Fitting a nanobody to the surface of Q9W197

The site considered here, on the protein with UniProt accession Q9W197, mixes greasy side chains with charged and polar ones across helices, strands and loops. Covering a greasy group releases water favorably, but covering a polar one is costly unless it gets a new partner. A nanobody has to manage both with its three binding loops, CDR1, CDR2 and CDR3.

Target sequence: RLRLQDIPALTQDHCRMRDPAEVERIINEFVIGGPERMQIVSDFDYTITKQRTEDGGAVPSSFGIFNACQSLPENFKAETDKLYHKYRPIEIDPHMPIAEKVQYMIEWWTKSGELTSGFPFDQSEIDQIASKYTHALRDRTHEFFADLQRLGIPTLVFSAGLGNSVVSVLRQANVLHPNVKVVSNFLQFRDGLLDGFQQPMIHTFNKNETVLNETSEYYDLVHTRDHIIVMGDSIGDADMASGVPASSHIMKIGFLFDHVEANMKKYMDTFDIVLVDDQTMDVPRTLLSLIEKQHKLNLE

Starting nanobody: EVQLVESGGGLVQPGGSLRLSCAASGFTFSPDYSIGWVRRAPGKGEELVAYIYPSSGATWYADSVKGRFTISADISKNTAYLQMNSLRVEDTAVYYCARGQPQHWFSWGFDYWGQGTLVTVSS

Here is the predicted structure of the unmutated complex.
């Protein structure tokens, strides 16, 4: 039976936990179940990608990669910026009811789809721009995904961003192995022209089982792999695996980078492990290593 | 209708070579599709051997075959290949060609599979 004090990666000052005993309990359940009961659900933007490069440079979001494409109409960026400034404050408003916010998110994505319609677009341009950011993934992301593939652990990259960018970055970084699925907003084409986004729309407030419950494959997954690691950089990411049975064990890892003091309490209340200013995959990788090695020792 | 048809299996002595082919129909290779080779030996589970994203040429190999097997694709023929060199008795398995698609919930890993081709490595 593992104790947290014997796991150096989890005893570091930047690794915060509201309830260390609960984290320890979940880790030991993961070890008992082994890799065969594991699944991963992770956001992409600023969860798999870094919040900031080592030289202090900005990392674009998945939509930021698309917006940098030169074949977009001249006013495209300005019009999408207008939508962002209108709807982003609503998205993050702490007082507006979620049901009301959902209506504005639908409006935002509808208008974004209209702006992203009626002109030709070469998807290889996304690949060209994305190639510049394969080095902006969290340190040891390549090793983390290699371990997941080797262990046969289903990995869902669940993003309210632009899936075309997500797929392009992951593929070019050589981490898009067959065990990895990307669920996100993808560009739609009709008659060779952009036609908005494929349905259903994914936004902050439906990035959970309401989108995922559409296939029998998700149902089979949650009933055979009830040990889940959830990774995200925002409060909304904590609910990405809420469709699993109540008997499931979920480890929620939150990456906290911006406004640390102001956000610490809310992150601590939401995530089981909060990683402050951590640009690596070291904690998730440590969990995988423990699950594999200690489970194997228990079978011996 | 999406179909994957394997060919090129057979009996070969240890140290020999075989080239497997996977002819795809019902779709064209695009940036988002991968083609993989999975093998099933008697009494053992599935092993992902290699995969390729044909449009980009990106490849991956299992450690058990790295340096001995080479995956490739011919976009004009809509066909992927697995060149297997320095074959060993433990490479004996049914080899399946499969298509991967990372988008949306269709199935985990591979969504379409061929019928398989038997490779037997024995003296």
């Amino acid at each position: 039976r593992l104790r947290l004090q014997d796991i150096p990666a989890l005893t570091q000052d930047h690794c915060r936990m509201r309830d260390p005993a609960e984290v320890e309990r979940i880790i030991n359940e993961f070890v008992i179940g082994g890799p065969e009961r594991m699944q991963i659900v992770s956001d992409f933007d600023y969860t798999i990608t870094k919040q900031r490069t080592e030289d202090g440079g900005a990392v674009p979001s998945s939509f930021g990669i698309f917006n940098a494409c030169q074949s977009l109409p001249e006013n495209f960026k300005a019009e999408t910026d207008k939508l962002y400034h209108k709807y982003r404050p609503i998205e993050i408003d702490p007082h507006m009811p979620i049901a009301e916010k959902v209506q504005y998110m639908i409006e935002w994505w509808t208008k974004s789809g209209e702006l992203t319609s009626g002109f030709p677009f070469d998807q290889s341009e996304i690949d060209q721009i994305a190639s510049k950011y394969t080095h902006a993934l969290r340190d040891r992301t390549h090793e983390f995904f290699a371990d997941l593939q080797r262990l046969g652990i289903p990995t869902l990259v669940f993003s309210a961003g632009l899936g075309n960018s997500v797929v392009s970055v992951l593929r070019q970084a050589n981490v898009l192995h067959p065990n990895v699925k990307v669920v996100s907003n993808f560009l739609q084409f009709r008659d060779g022209l952009l036609d908005g986004f494929q349905q259903p729309m994914i936004h902050t407030f439906n990035k959970n089982e309401t989108v995922l419950n559409e296939t029998s494959e998700y149902y089979d997954l949650v009933h055979t792999r009830d040990h889940i690691i959830v990774m995200g950089d925002s409060i909304g990411d904590a609910d990405m695996a809420s469709g699993v049975p109540a008997s499931s064990h979920i480890m929620k890892i939150g990456f906290l980078f911006d406004h640390v003091e102001a956000n610490m309490k809310k992150y601590m209340d939401t995530f089981d492990i909060v990683l402050v200013d951590d640009q690596t995959m070291d904690v998730p990788r440590t969990l995988l290593s423990l699950i594999e090695k200690q489970h194997k020792l228990n079978l011996e | 209708e999406v179909q994957l048809v394997e060919s090129g299996g057979g009996l070969v002595q240890p140290g020999g070579s075989l080239r497997l082919s996977c002819a795809a129909s019902g779709f064209t290779f695009s940036p988002d599709y991968s083609i993989g080779w999975v093998r099933r030996a008697p009494g053992k589970g599935e092993e992902l051997v290699a995969y390729i994203y044909p449009s980009s040429g990106a490849t991956w190999y299992a450690d058990s075959v790295k340096g001995r097997f080479t995956i490739s694709a011919d976009i004009s023929k809509n066909t992927a290949y697995l060149q297997m060199n320095s074959l060993r008795v433990e490479d004996t398995a049914v080899y399946y060609c499969a298509r991967g698609q990372p988008q949306h919930w269709f199935s985990w890993g591979f969504d379409y599979w061929g019928q398989g081709t038997l490779v037997t490595v024995s003296s």

All structures and outcomes here are computed, not measured. Residues are numbered sequentially along each chain, without an antibody numbering scheme. Each round makes replacements in the parent sequence, meaning the best nanobody so far.

Round 1. Q: Gln103 in the binder's CDR3 rests against the target's Phe186. What does Q103V do? A: The modelled interface improves, and Val103 is carried forward. Valine touches the same ring, and a compact hydrocarbon probably suits that aromatic neighbor better than a flexible, polar amide.

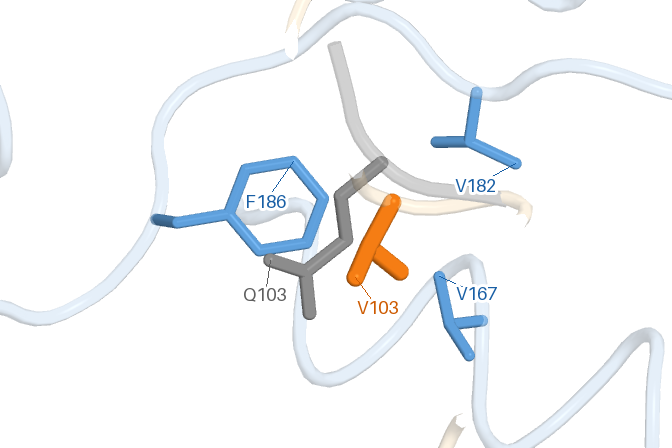
Q103V, with the old side chain in gray, the new one in orange and the target's Val167, Val182 and Phe186 in blue. Each close-up shows one of several predicted models, with close polar atoms joined by dashes; the text counts only contacts that most of the models share.

Round 2. Q: CDR3's Ser107 only grazes the target's Lys181. How does S107E fare? A: Predicted affinity decreases, so serine stays. Glu107 hydrogen-bonds to Lys181 through its backbone, but no salt bridge appears. CDR2 gains hydrogen bonds, while the binder's Trp105 loses the target's Val183. The new charge may give up water without enough compensation.

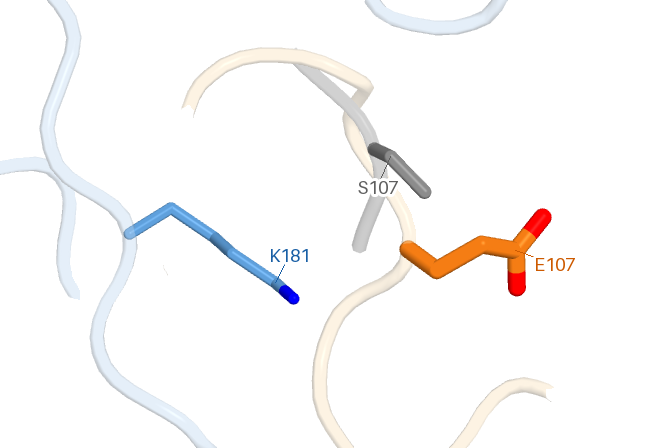
S107E beside the target's Lys181.

Round 3. Q: Gln101 in CDR3 also brushes the target's Lys181. What follows when Q101G removes its side chain? A: The replacement is computed to be unfavorable and is dropped. Gly101 makes a backbone hydrogen bond to Lys181, but its neighbors shift: Pro102 loses the target's Leu176 and Val182, and Val103 trades the target's Phe186 for Leu176. Glycine's flexibility plausibly unsettles the loop.

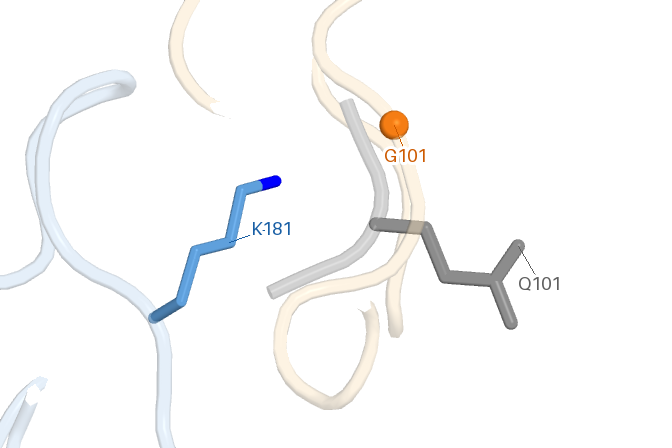
Q101G with the target's Lys181.

Round 4. Q: What if Q101N instead shortens that glutamine, with its faint Lys181 contact, by one carbon? A: Predicted affinity increases, and Asn101 joins the parent sequence. Its backbone hydrogen-bonds to the target's Lys181, but glycine's does too, so that bond alone cannot explain the gain. A short amide may support the loop's shape better.

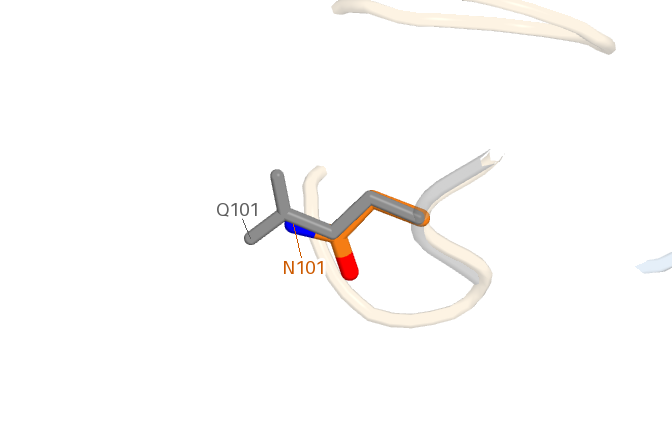
Q101N, with no target residue close enough to be drawn.

Round 5. Q: Ala58 in CDR2 lies just within reach of the target's Arg171 and Asn174. What comes of A58H? A: The prediction is essentially unchanged, and alanine remains. His58 leans on the target's Gln172. Contacts form elsewhere, but the binder's Pro31 loses its hydrogen bond to Arg171 and Trp105 changes partners, so gains and losses may cancel.

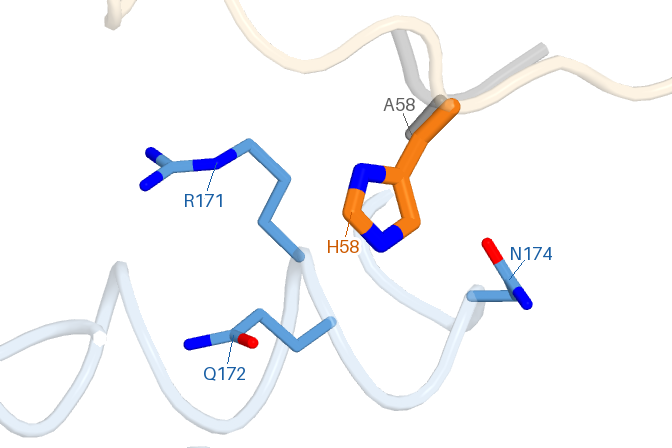
A58H near the target's Arg171, Gln172 and Asn174.

Round 6. Q: The binder's Asn101 meets the target's Lys181 through its backbone. How does N101W compare? A: The modelled interface deteriorates, leaving Asn101 in place. Tryptophan keeps the backbone bond, but its ring finds no partner. Despite some gains elsewhere, the binder's Tyr53 and Trp105 lose packing against the target's Leu176 and Leu156, respectively. The extra bulk probably disturbs the surrounding fit.

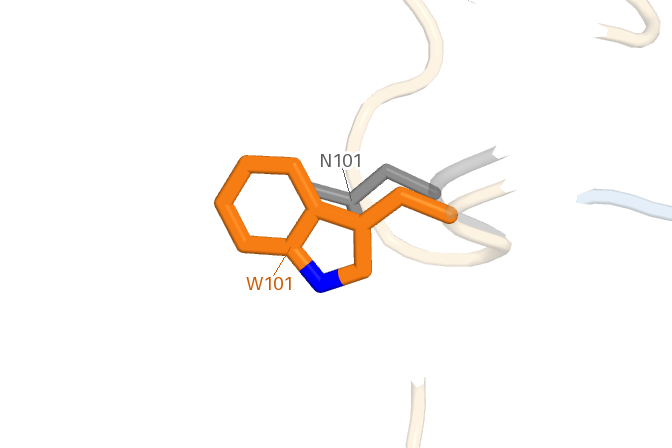
N101W, with no target residue near enough to show.

Round 7. Q: Back in CDR2, Ala58 still skims the target's Arg171 and Asn174. What is the effect of A58N? A: This replacement is computed to be favorable and is kept. Asn58 settles against Arg171, although the binder's Trp105 loses the target's Leu156. A small amide seems to fit this polar helix end, reaching farther than alanine without histidine's bulk.

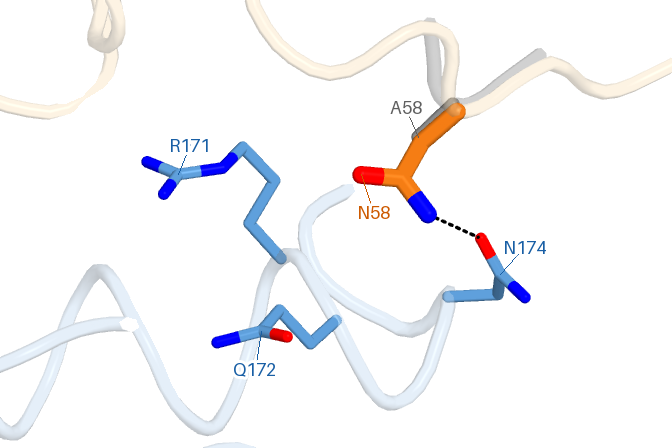
A58N alongside the target's Arg171, Gln172 and Asn174.

Round 8. Q: CDR3's Trp108 lies against the target's Pro154, Asn179, Lys181 and Leu221. What happens with W108Y? A: Predicted affinity holds about level, and the parent sequence keeps tryptophan. Tyrosine retains those partners except Asn179, while the binder's Phe106 picks up the target's Leu212 and Glu214. Either aromatic ring appears able to cover this patch.

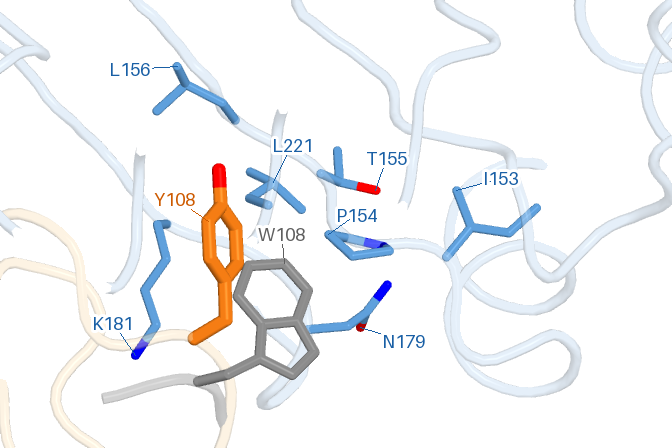
W108Y among target residues including Pro154, Asn179, Lys181 and Leu221.

Round 9. Q: Asp32 in CDR1 makes only glancing contact with the target's Val167. Where does D32F lead? A: The modelled interface improves, and Phe32 is adopted. Its ring contacts the target's Val167 and Phe186, though the binder's Ser107 loses a backbone hydrogen bond to Lys181. The likely benefit is that a nonpolar patch now faces a nonpolar ring instead of a charge.

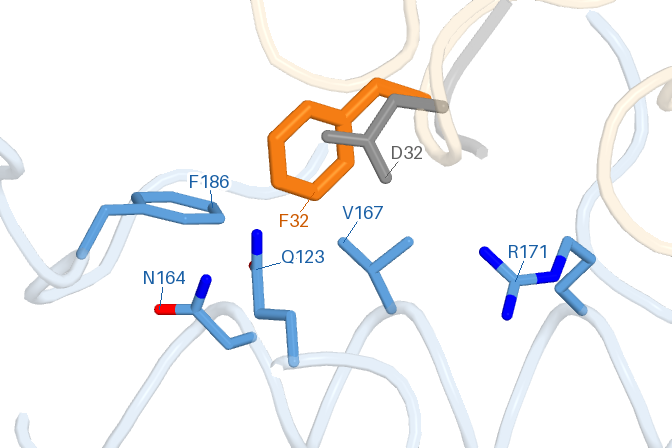
D32F with the target's Gln123, Asn164, Val167, Arg171 and Phe186.

Round 10. Q: CDR2's Tyr53 sits against the target's Arg171 and Leu176 and hydrogen-bonds to the Leu176 backbone. What does Y53D bring? A: Predicted affinity decreases sharply, and tyrosine is retained. The nanobody can no longer be placed reliably, so no new contacts can be trusted. Although aspartate could in principle pair with arginine, it probably lacks the reach and broad surface to do tyrosine's job.

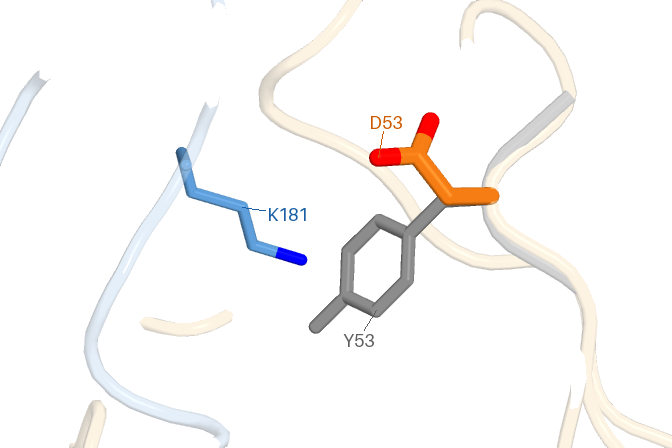
Y53D, with the old binder laid onto the new pose and the target's Lys181 drawn.

Round 11. Q: Ser34 in CDR1 has no consistent contact with the target. How does S34H turn out? A: The replacement is computed to be roughly neutral and is not kept. His34 reaches the target's Pro178 and the binder's Ser107 gains backbone hydrogen bonds, but Asn58 loses its bond to the target's Asn174. These changes may offset each other.

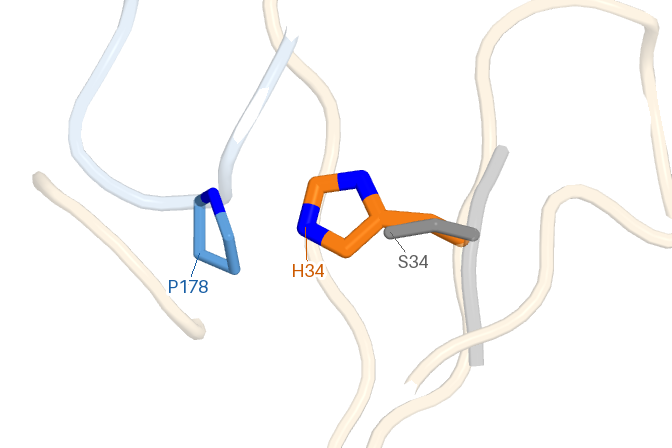
S34H next to the target's Pro178.

Round 12. Q: The binder's Ser34 lacks a steady partner, while its Asn58 contacts the target's Arg171 and hydrogen-bonds to Asn174. What about S34H+N58Q? A: The modelled interface deteriorates, and neither replacement is kept. His34 again meets Pro178. Gln58 keeps asparagine's contacts and adds a bond to the Arg171 backbone, but the binder's Ser56 loses its bond to that arginine. Since S34H alone is neutral, the longer glutamine is the likelier cause, at least in this pairing.

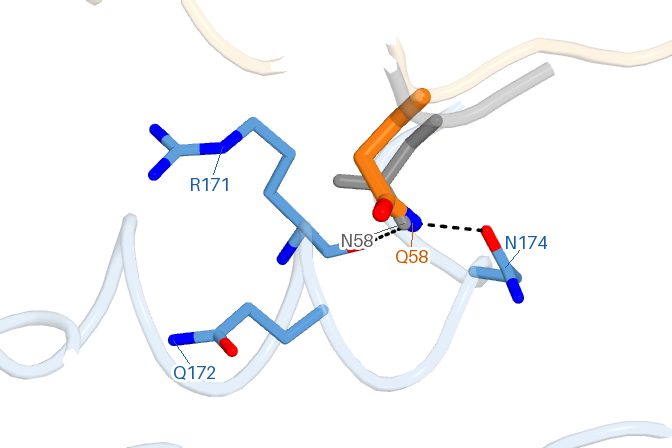
N58Q with the target's Arg171, Gln172 and Asn174.

Round 13. Q: The binder's Ser34 is still unpartnered, and Phe106 in CDR3 just brushes the target's Glu217. What results from S34Y+F106K? A: Predicted affinity increases, and both enter the parent sequence. Tyr34 lies against the target's Pro178 and hydrogen-bonds to Lys181, whereas Lys106 only grazes Leu221. The binder's Trp108 also gains the target's Tyr218 and Val222, and Trp60 bonds to the target's Gln149. Tyrosine's combination of ring and hydroxyl offers a plausible explanation, but neither replacement is tested alone, so the credit belongs to the pair.

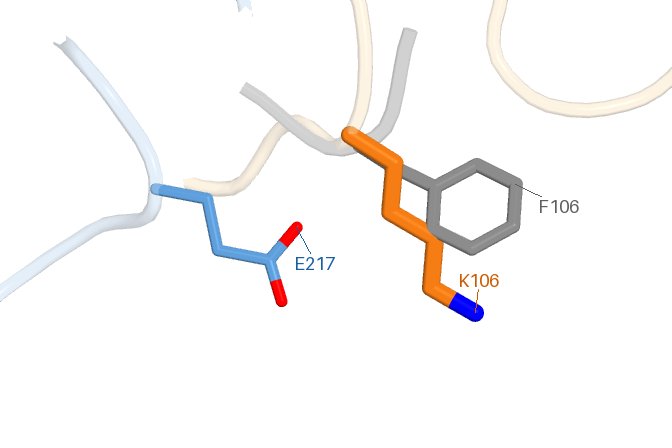
F106K near the target's Glu217.

Round 14. Q: CDR3's Pro102 touches the target's Leu176 and pairs backbone to backbone with Val182. What does P102F change? A: The replacement is computed to be strongly unfavorable, so proline stays. Phe102 keeps those contacts and adds the target's Val167, but the binder's Phe32 loses Val167, and its Pro31 and Asn58 lose hydrogen bonds to the target's Arg171. The large ring may displace Phe32, and the loop may also miss proline's rigidity.

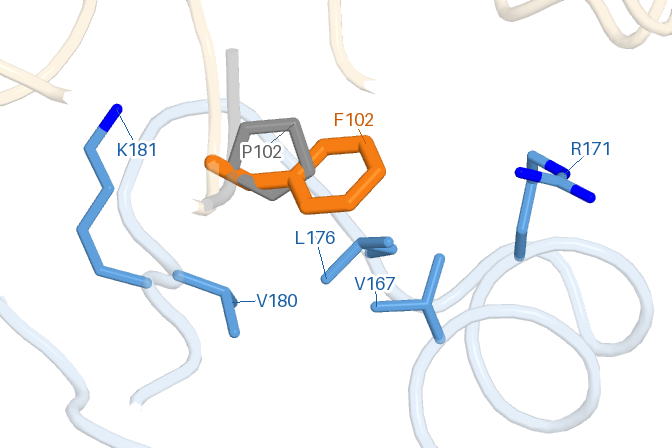
P102F amid the target's Val167, Arg171, Leu176, Val180 and Lys181.

The best design of the series is that of round 13, carrying D32F+S34Y+A58N+Q101N+Q103V+F106K. Its interface is predicted with confidence and ranks far above that of the starting nanobody.

Final sequence: EVQLVESGGGLVQPGGSLRLSCAASGFTFSPFYYIGWVRRAPGKGEELVAYIYPSSGNTWYADSVKGRFTISADISKNTAYLQMNSLRVEDTAVYYCARGNPVHWKSWGFDYWGQGTLVTVSS

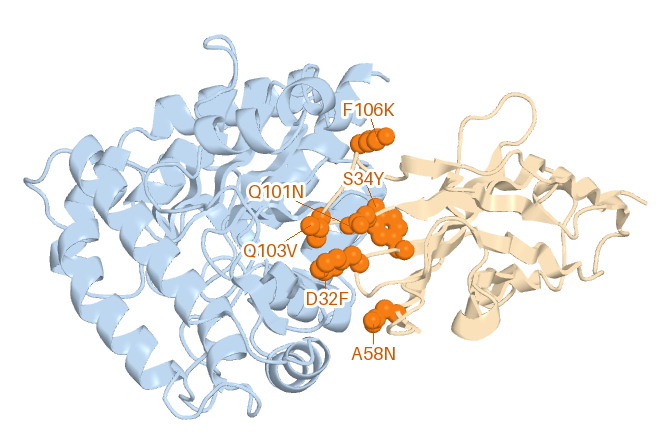
The whole final complex, with the target in pale blue, the binder in pale orange and side chains that differ from the start as orange spheres.

For this target, the predictions favor nonpolar cover combined with well-placed hydrogen bonds. The binder's Phe32 and Val103 cover the patch formed by the target's Val167 and Phe186. Its Tyr34, Leu48, Tyr51 and Phe110 surround the target's Pro178, and its Trp105 lies along the strand bearing Lys181 and Val183, though of these positions only 34 is varied here. At binder position 108, tryptophan and tyrosine serve about equally well against the target's Pro154 and Leu221.

Around the target's Arg171 and Leu176, the models prefer tyrosine at binder position 53, a short amide at 58 and proline at 102, whose backbone pairs with the target's strand. Asparagine is the best of the residues tried at 101. They disfavor glycine or tryptophan at 101, glutamate at 107 and probably glutamine at 58. Above all, they argue against trading Tyr53 for a short acid or Pro102 for a bulky ring.